User: The target is an N-acetyltransferase domain-containing protein from Bacteria, and the starting binder is an antibody Fv, with residues numbered sequentially along each chain.
Target: MEHAIAHQTDKSRYVLTVDGTEAGACYYVDAGDTREFNHTVIKDAFRGQGLSAPLIKAALDDARGVGKQVIASCSAVAHFIEKNPEYRDLLRPEGI
Starting heavy and light chains: VH: EVQLVQSGAEVKKPGESLKISCQAFGYDFLYDALEWIRQMPGQGLEWIGLIFPHNSRTNYNENFKGQATLSADKSSSTAYLQWSSLKASDTAMYFCARLEITVISKTLTYYWGQGTMVTVSS VL: DVVMTQTPLSLPVTPGEPASISCTSGQSLLSSNGKNYLHWYLQKPGQSPKLLIYKASNRQSGVPDRFSGSGSGTDFTLKISRVEAEDVGVYFCSQRLSWSLTFGQGTKLEIK

Computed backbone of the complex, before any changes:
């Protein structure tokens, strides 16, 4: 149906909702100009629907928009960037 | 194998501009950053900046904003450093470099060009 | 702008003896992921700089095990357990905690 992604700055996460129900989240830790994505979860009821991709995409697009250098510590974010190399410009040249 | 091949040495007069090149081989030029670093005679290393060729995104050393311009030609896999209004103090060896780290690999791999000597003298 | 300070700037060493180079940063290089974004390079005469040690303590492929790096936060050390003639050159530390890359002044290692 309809999904939305919200940035909850006070909880250091991006939250995916599907028809108003929380479906997943992408968590981070900030340090200066660096945003480290360290945990991504999709709730069991919503798994297998490809929903991590729009969540991670929104998180990375926001990080780019605010000028953050990204550390892809969680495997879901790392995998997304591997498959979408246009997001590699957010990573340090020296990697994770 | 990854290789960075730079244009030849240049002799310039103060006030002239510079455009030197770095042609990349053996890796995905579009999505990796290419950096420029200079070394003045008998002195240390100064980072100039970097460029991501696919979207021309750049980051510059603040000391060189307004003087240095980085660009890339995707079709020839070639990066360029332009320098406006050269001074004698810009005499240096100019290196391009690629620092390869994938999101999967933990190793850090550096590839440096051979250097381009630029001499600015009256 | 993160200032990197190396000592010594000149390091004459008798072949076979150890050498040690210190690098101090103006701010912590320890990232939230537990890694220190501090690297060591060697520039041999007439060559471009080559990576020796990355992220404080990791040897680059092909670098002899007589080279080791240590330290965390603001204080870092490169050690050569037994200096050989091929080790002559200028050693640089560098940092990239964020977008800017800065280098120490360099340490010129010479064989007596």
């Amino acid at each position: 149906m309809e999904h939305a992604i919200a940035h909850q700055t006070d909880k250091s996460r991006y939250v995916l909702t599907v028809d108003g129900t929380e479906a997943g989240a992408c968590y981070y830790v900030d340090a200066g100009d660096t945003r480290e994505f360290n945990h991504t979860v999709i709730k069991d009821a919503f798994r297998g629907q490809g929903l991590s991709a729009p969540l991670i995409k929104a998180a990375l697009d926001d990080a780019r928009g605010v000028g953050k250098q990204v550390i892809a510590s969680c495997s879901a974010v790392a995998h997304f960037i591997e498959k979408n190399p246009e997001y590699r410009d957010l990573l340090r040249p020296e990697g994770i | 194998e990854v290789q960075l091949v730079q244009s030849g040495a240049e002799v310039k007069k103060p006030g002239e501009s510079l455009k030197i090149s770095c042609q990349a081989f053996g890796y995905d030029f579009l999505y990796d950053a290419l950096e420029w670093i200079r070394q003045m005679p008998g002195q240390g290393l100064e980072w100039i900046g970097l460029i991501f060729p696919h979207n021309s995104r750049t980051n510059y050393n603040e000391n060189f904003k307004g003087q240095a311009t980085l660009s890339a030609d995707k079709s020839s896999s070639t990066a360029y450093l332009q320098w406006s209004s050269l001074k004698a103090s810009d005499t240096a060896m100019y290196f391009c470099a690629r620092l390869e780290i994938t999101v999967i690999s933990k190793t850090l791999t550096y590839y440096w060009g051979q250097g381009t000597m630029v001499t600015v003298s009256s | 702008d993160v200032v990197m300070t190396q000592t010594p700037l000149s390091l004459p060493v008798t072949p076979g003896e150890p050498a040690s180079i210190s690098c101090t940063s103006g701010q912590s290089l320890l990232s939230s992921n537990g890694k220190n974004y501090l690297h060591w390079y060697l520039q041999k005469p007439g060559q471009s700089p080559k990576l020796l040690i990355y992220k404080a303590s990791n040897r680059q492929s092909g670098v002899p095990d007589r080279f080791s790096g240590s330290g965390s936060g603001t204080d870092f050390t490169l050690k050569i357990s037994r200096v050989e003639a091929e080790d002559v050159g200028v050693y640089f530390c560098s940092q990239r905690l964020s977008w800017s890359l800065t280098f120490g002044q360099g340490t010129k290692l010479e064989i007596k």
All structures and effects here are computed, not measured: each effect comes from comparing how a structure-prediction model rates the interfaces. Take the variant with heavy-chain T107K, in CDR-H3. What does it do?

Advisor: Predicted affinity increases, so this variant becomes the working design. Heavy-chain T107 has no steady contact with the target, and K107 only grazes target I96. Nearby, heavy-chain K106 now rests against I96, while light-chain Y37 trades its contact with target R92 for a side-chain H-bond to the backbone of target E94. The contacts of K107 itself don't explain the gain. The added positive charge may suit a target surface rich in acidic residues.

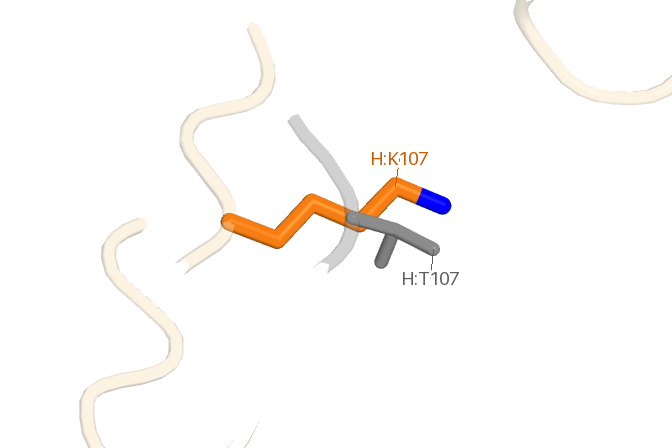
Heavy-chain T107K, with the old side chain in gray and the new one in orange, the old binder laid onto the new pose; no target residue is close enough to be drawn in blue. Only one of the repeated predictions is pictured each time, with dashes for its possible hydrogen bonds; the description keeps to bonds found in a majority of the models.

User: And if that same position becomes serine, K107S?

Advisor: The modelled interface deteriorates, and K107 stays. S107 has no steady contact, so even the faint touch on target I96 goes. Two heavy-chain neighbors gain contacts, I101 with target L91 and V103 with target I96, yet these don't make up the difference. Serine is short and uncharged, which fits the idea that lysine's charge is useful here.

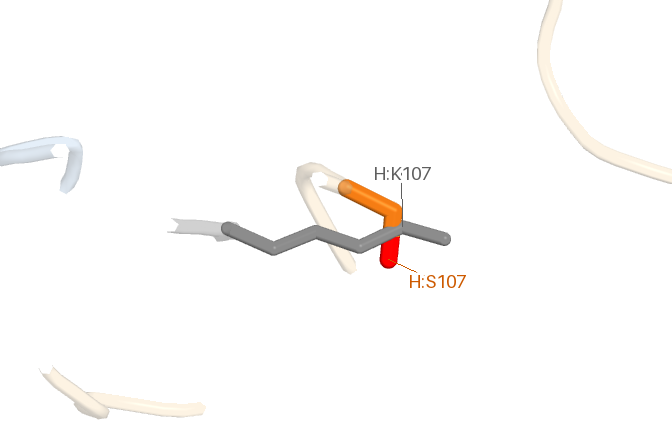
Heavy-chain K107S, with the old binder laid onto the new pose; no target residue is close enough to be drawn.

User: Next, two light-chain swaps together: S32R in CDR-L1 and W99R in CDR-L3.

Advisor: Computed binding is about level, so the working design doesn't change. W99 lies against target L91 and P93. R99 gives that up for a salt bridge with target D33, an H-bond to the backbone of G67 and contact with Q69. R32 gains contact with target A31, where S32 had nothing steady. A likely reading is that the new polar and charged contacts roughly repay the lost aromatic ones, though the pair can't be separated.

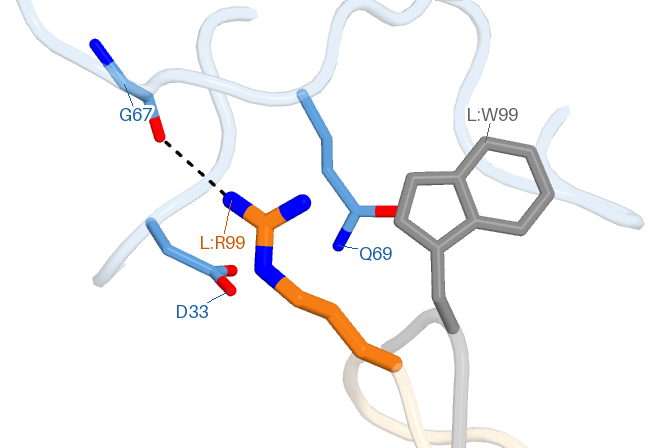
Light-chain W99R, with the old binder laid onto the new pose and target D33, G67 and Q69 drawn.

User: What about heavy-chain T102K, in CDR-H3, with light-chain N33R, in CDR-L1?

Advisor: Predicted affinity goes up, and the variant with both swaps is the new working design. The clearer change is in the light chain: N33 only brushes target E94, whereas R33 forms a salt bridge with target E36 and lies against I71. K102 adds a slight touch on target I96 to the one T102 already had on E82. Pairing a positive side chain with acidic E36 is a plausible source of the gain, but this variant alone can't assign it.

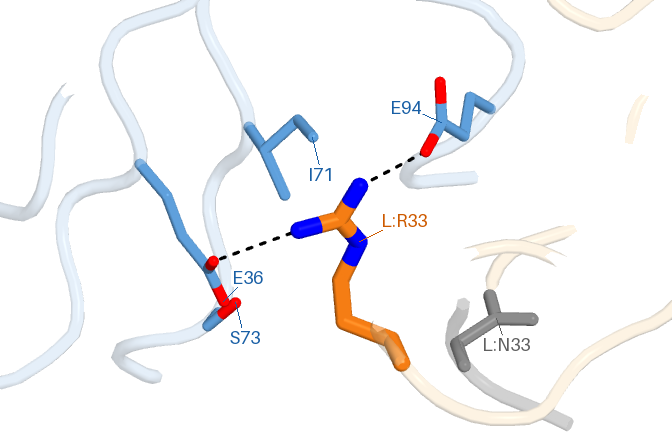
Light-chain N33R, with target E36, I71, S73 and E94 drawn.

User: Now four swaps at once: heavy-chain V103A and K107T, light-chain R96D and S98G.

Advisor: Computed binding falls sharply, and the working design is kept. Heavy-chain V103 touches target A78 and L91 and makes a backbone H-bond to E82; A103 keeps only A78. T107 grazes target I96 much as K107 did. In CDR-L3, R96 sits against target P93, but D96 hardly reaches it, and G98 has the same faint contacts as S98. Two positive charges are lost and a negative one added, which may suit this acidic surface poorly. The share of each swap is unknown.

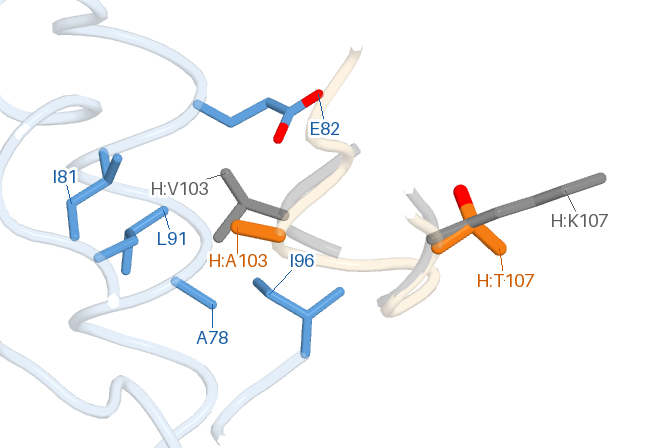
Heavy-chain V103A and K107T, with target A78, I81, E82, L91 and I96 drawn.

User: Try heavy-chain K102S on its own.

Advisor: The modelled interface neither improves nor deteriorates noticeably, so K102 remains. S102 grazes target E82 and I96 just as the lysine does, and heavy-chain F52 picks up contact with target R88. The lysine's charge seems to matter little at this spot. That makes R33 the likelier contributor to the earlier paired gain, although this is not a direct test of it.

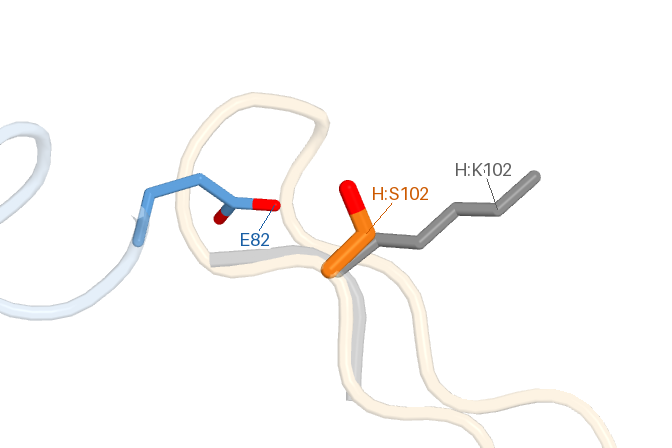
Heavy-chain K102S, with target E82 drawn.

User: What does light-chain L97P do, in CDR-L3?

Advisor: It leaves predicted affinity about where it was, and the working design stands. L97 pairs backbone to backbone with target E94 and lies against it. P97 loses that pairing and only skims target R92, P93 and E94. Proline lacks the backbone N-H that other residues have, which may be why the pairing goes. Light-chain S98 gains an H-bond to target Q69, a possible offset, while heavy-chain H54 loses contact with D89.

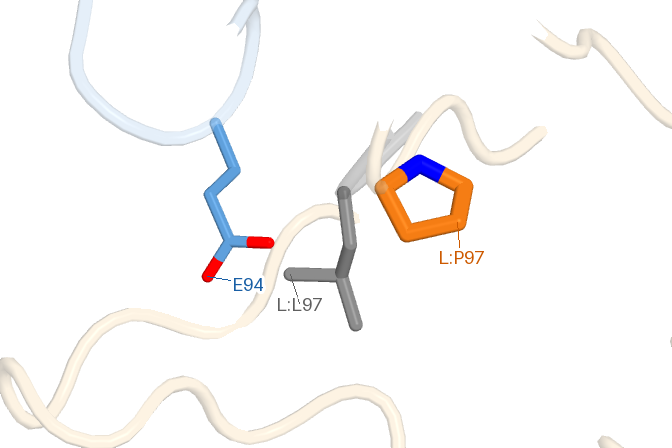
Light-chain L97P, with target E94 drawn.

User: Another set of four: heavy-chain I101F, with light-chain R33K, Y37D and K55R.

Advisor: Computed binding goes down; the working design is unchanged. Y37 touches target P93 and E94 and H-bonds to the backbone of E94, but D37 merely brushes E94. K33 keeps the salt bridge with target E36 and loses I71. R55, in CDR-L2, moves its H-bond from the backbone of target I96 to that of E94, and F101 shifts from R88 to L91. Placing a negative D37 beside acidic E94 may be unfavorable, but the four effects are tangled.

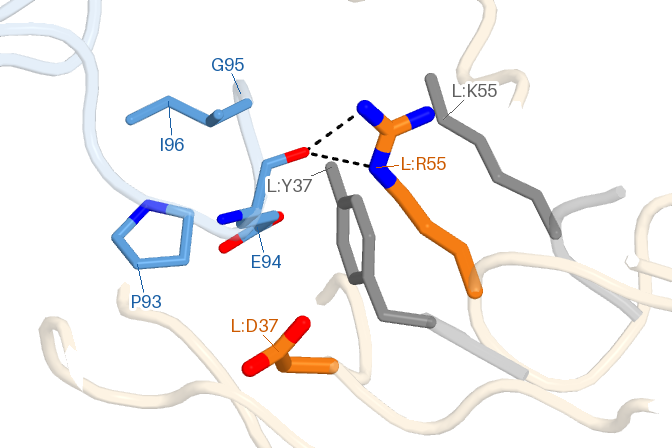
Light-chain Y37D and K55R, with target P93, E94, G95 and I96 drawn.

User: How about light-chain S32Y with L97K?

Advisor: This variant is roughly even with the working design, which carries on as before. K97 keeps both the backbone pairing with target E94 and the contact against it. Y32 adds only a faint touch on target E36 to the one S32 has on E94. With the contacts so little altered, a flat result is unsurprising.

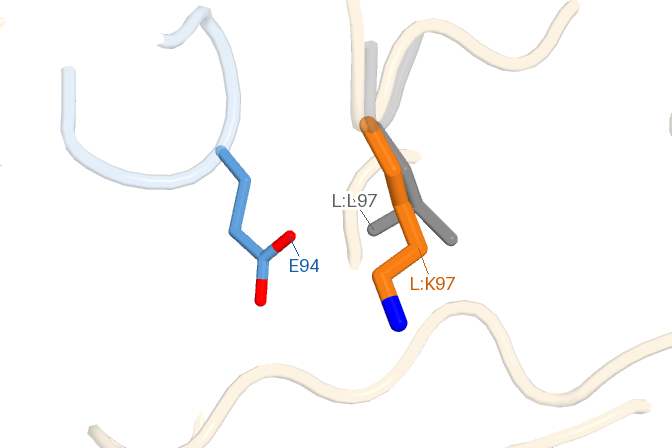
Light-chain L97K, with target E94 drawn.

User: Heavy-chain F29 is in CDR-H1. What follows from F29A?

Advisor: Predicted affinity drops heavily, and F29 is retained. Neither residue has a steady contact with the target, so the effect must be indirect. Heavy-chain H54 loses target E86, I101 leaves R88 for I96, and light-chain Y37 loses its H-bond to the backbone of E94. New contacts from heavy-chain L99 to P93 and L108 to E94 don't compensate. F29 probably helps hold the antibody's own loops in shape through its large, nonpolar ring.

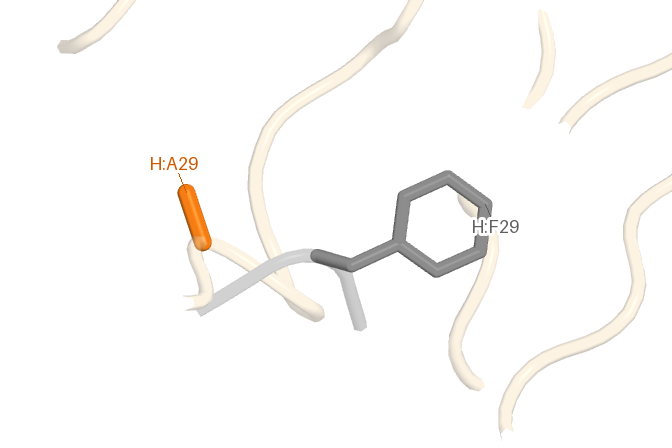
Heavy-chain F29A, with the old binder laid onto the new pose; no target residue is close enough to be drawn.

User: Back to heavy-chain V103, this time alone, as V103L.

Advisor: The modelled interface gets worse, so the valine stays. L103 still touches target A78 and L91 and adds I81, but the backbone H-bond to E82 disappears. Light-chain Y37 also loses its contacts with target E94, even as other binder residues move onto E94. Leucine is just as nonpolar but larger, so a tight fit around V103 is the likely issue.

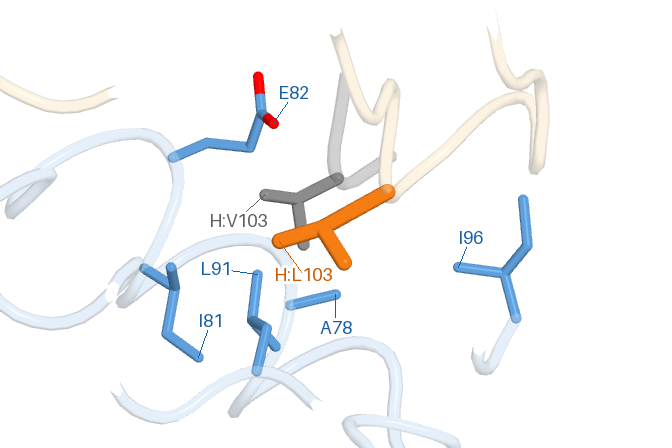
Heavy-chain V103L, with target A78, I81, E82, L91 and I96 drawn.

User: Four more together: heavy-chain D32E and F52M, light-chain Y37R and R96N.

Advisor: Computed binding declines by a wide margin, leaving the working design in place. The heavy-chain swaps keep their main contacts: E32 its salt bridge with target R88, M52 its contact with D89. In the light chain, R37 keeps only E94, and N96 exchanges P93 for an H-bond to E94. Heavy-chain H54 also loses its H-bond to the backbone of E86. The lost light-chain contact with nonpolar P93 may contribute, but no single swap can be blamed.

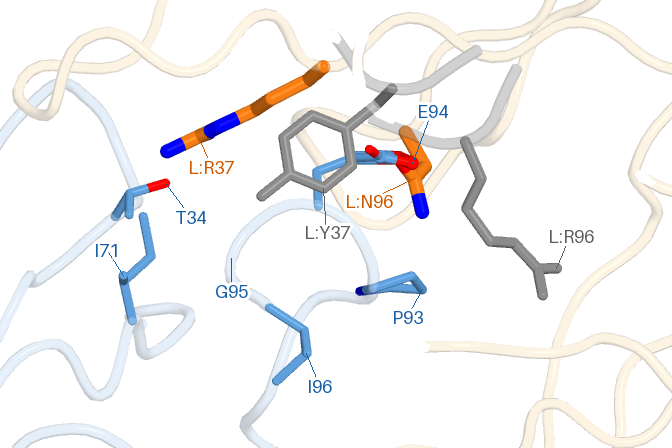
Light-chain Y37R and R96N, with target T34, I71, P93, E94, G95 and I96 drawn.

User: Does heavy-chain Y31M with light-chain Y37W fare differently?

Advisor: No, predicted affinity again decreases greatly, and both tyrosines stay. M31 keeps target P85, exchanges E86 for R88 and gains a backbone H-bond to R88. W37 touches R92 and E94 but loses P93 and the H-bond to the backbone of E94. Tryptophan is aromatic but lacks tyrosine's hydroxyl, which may explain that lost bond. The two swaps remain unseparated.

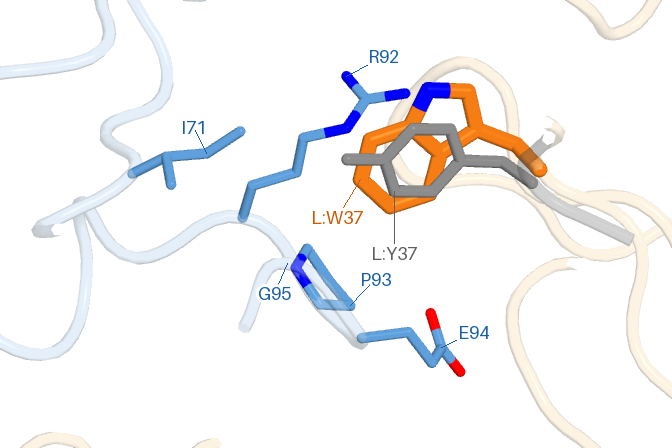
Light-chain Y37W, with the old binder laid onto the new pose and target I71, R92, P93, E94 and G95 drawn.

User: Consider heavy-chain R57W, I104V and K106R with light-chain S98G.

Advisor: The modelled interface improves, and this variant becomes the working design. R106 H-bonds to the backbone of target A72, S73 and G95 while still touching I96, where K106 had only the I96 contact. V104 keeps A78, H79 and E82 and adds a backbone H-bond to E82. In CDR-H2, W57 gives up R57's salt bridge with D89 but still lies against it, and G98 changes little. Removing R57's positive charge from near target R64 may also help. The gain belongs to the set.

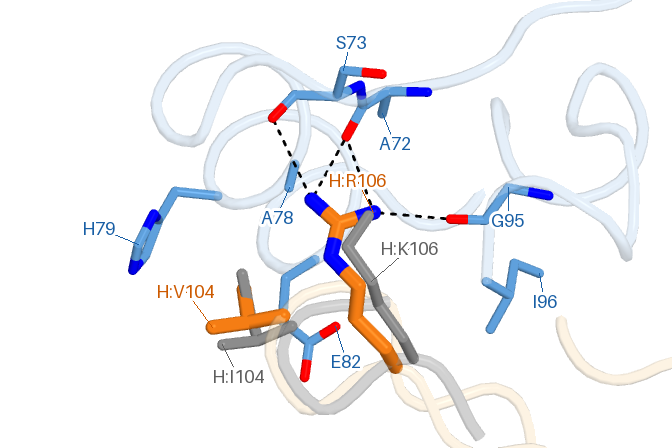
Heavy-chain K106R and I104V, with target A72, S73, A78, H79, E82, G95 and I96 drawn.

User: On that design, what about heavy-chain L108S with light-chain R33K?

Advisor: Computed binding plunges, so the working design holds. S108 still touches target I96 and adds an H-bond to the backbone of E94. R33 now H-bonds to target S73; K33 loses that and forms a salt bridge with E36 instead. The whole pose shifts, costing heavy-chain W57 its contact with D89 and I101 its contact with R88. Small, polar S108 may anchor the loop less well than nonpolar leucine, but the shift blurs any assignment.

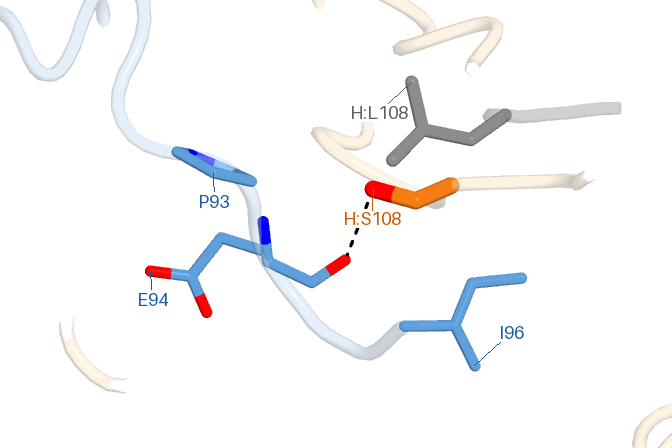
Heavy-chain L108S, with target P93, E94 and I96 drawn.

User: And heavy-chain L108F with light-chain L97H?

Advisor: Predicted affinity decreases, and the working design is not replaced. F108 leaves target I96 for E94. H97 loses the backbone pairing with E94 and just grazes R92. Heavy-chain R106 also loses its H-bond to the backbone of G95, and W57 its contact with D89. Phenylalanine's bulk may displace the loop, though L97H could share the blame.

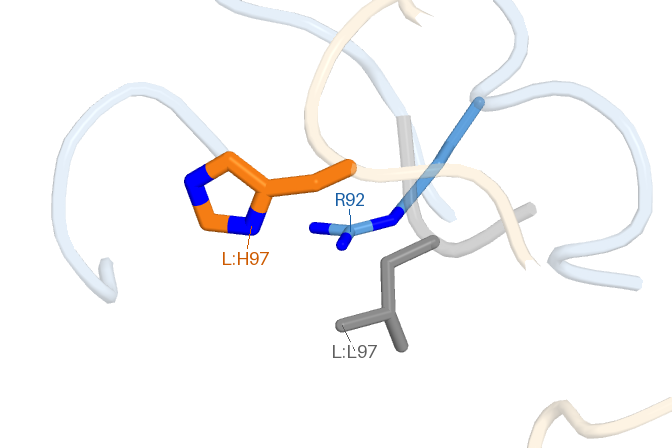
Light-chain L97H, with the old binder laid onto the new pose and target R92 drawn.

User: Which design is best overall?

Advisor: The one that took on R57W, I104V, K106R and S98G, on top of T107K, T102K and N33R. Its computed binding is far better than the starting design's.
Final heavy and light chains: VH: EVQLVQSGAEVKKPGESLKISCQAFGYDFLYDALEWIRQMPGQGLEWIGLIFPHNSWTNYNENFKGQATLSADKSSSTAYLQWSSLKASDTAMYFCARLEIKVVSRKLTYYWGQGTMVTVSS VL: DVVMTQTPLSLPVTPGEPASISCTSGQSLLSSRGKNYLHWYLQKPGQSPKLLIYKASNRQSGVPDRFSGSGSGTDFTLKISRVEAEDVGVYFCSQRLGWSLTFGQGTKLEIK

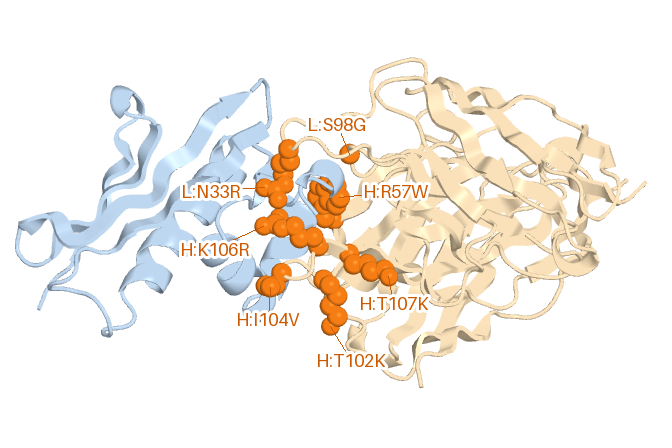
The whole final complex, with the target in pale blue, the binder in pale orange and the side chains that differ from the start as orange spheres.

User: So what does this target want from a binder?

Advisor: The predictions favor a compact nonpolar heavy-chain core. V103 meets target A78 and L91, and leucine alone is worse there; alanine also sits in a losing set. L108 against I96 is best left as leucine, since serine and phenylalanine both appear in losing pairs. F29 deserves protection even though it doesn't touch the target.

Positive charge is favored at selected places. Lysine at heavy-chain 107 beats both threonine and serine in single swaps, though its contacts don't show why. Arginine at light-chain 33 and heavy-chain 106 arrives with gains, reaching target E36 or S73 and the backbone of A72, S73 and G95, but neither is proven alone. Charge is not useful everywhere: heavy-chain 102 accepts lysine or serine equally.

In the light chain, tyrosine at 37 is favored for its contacts with P93 and E94; aspartate, arginine and tryptophan all occur in losing sets. Keeping R96 against P93 is also prudent, as aspartate and asparagine accompany large losses. Position 97 is more forgiving, taking proline alone, or lysine beside S32Y, without a clear change.

What to avoid, then, is resizing V103, removing F29 or discarding K107. Acidic swaps near E94 also look risky, though they were only modelled in combination.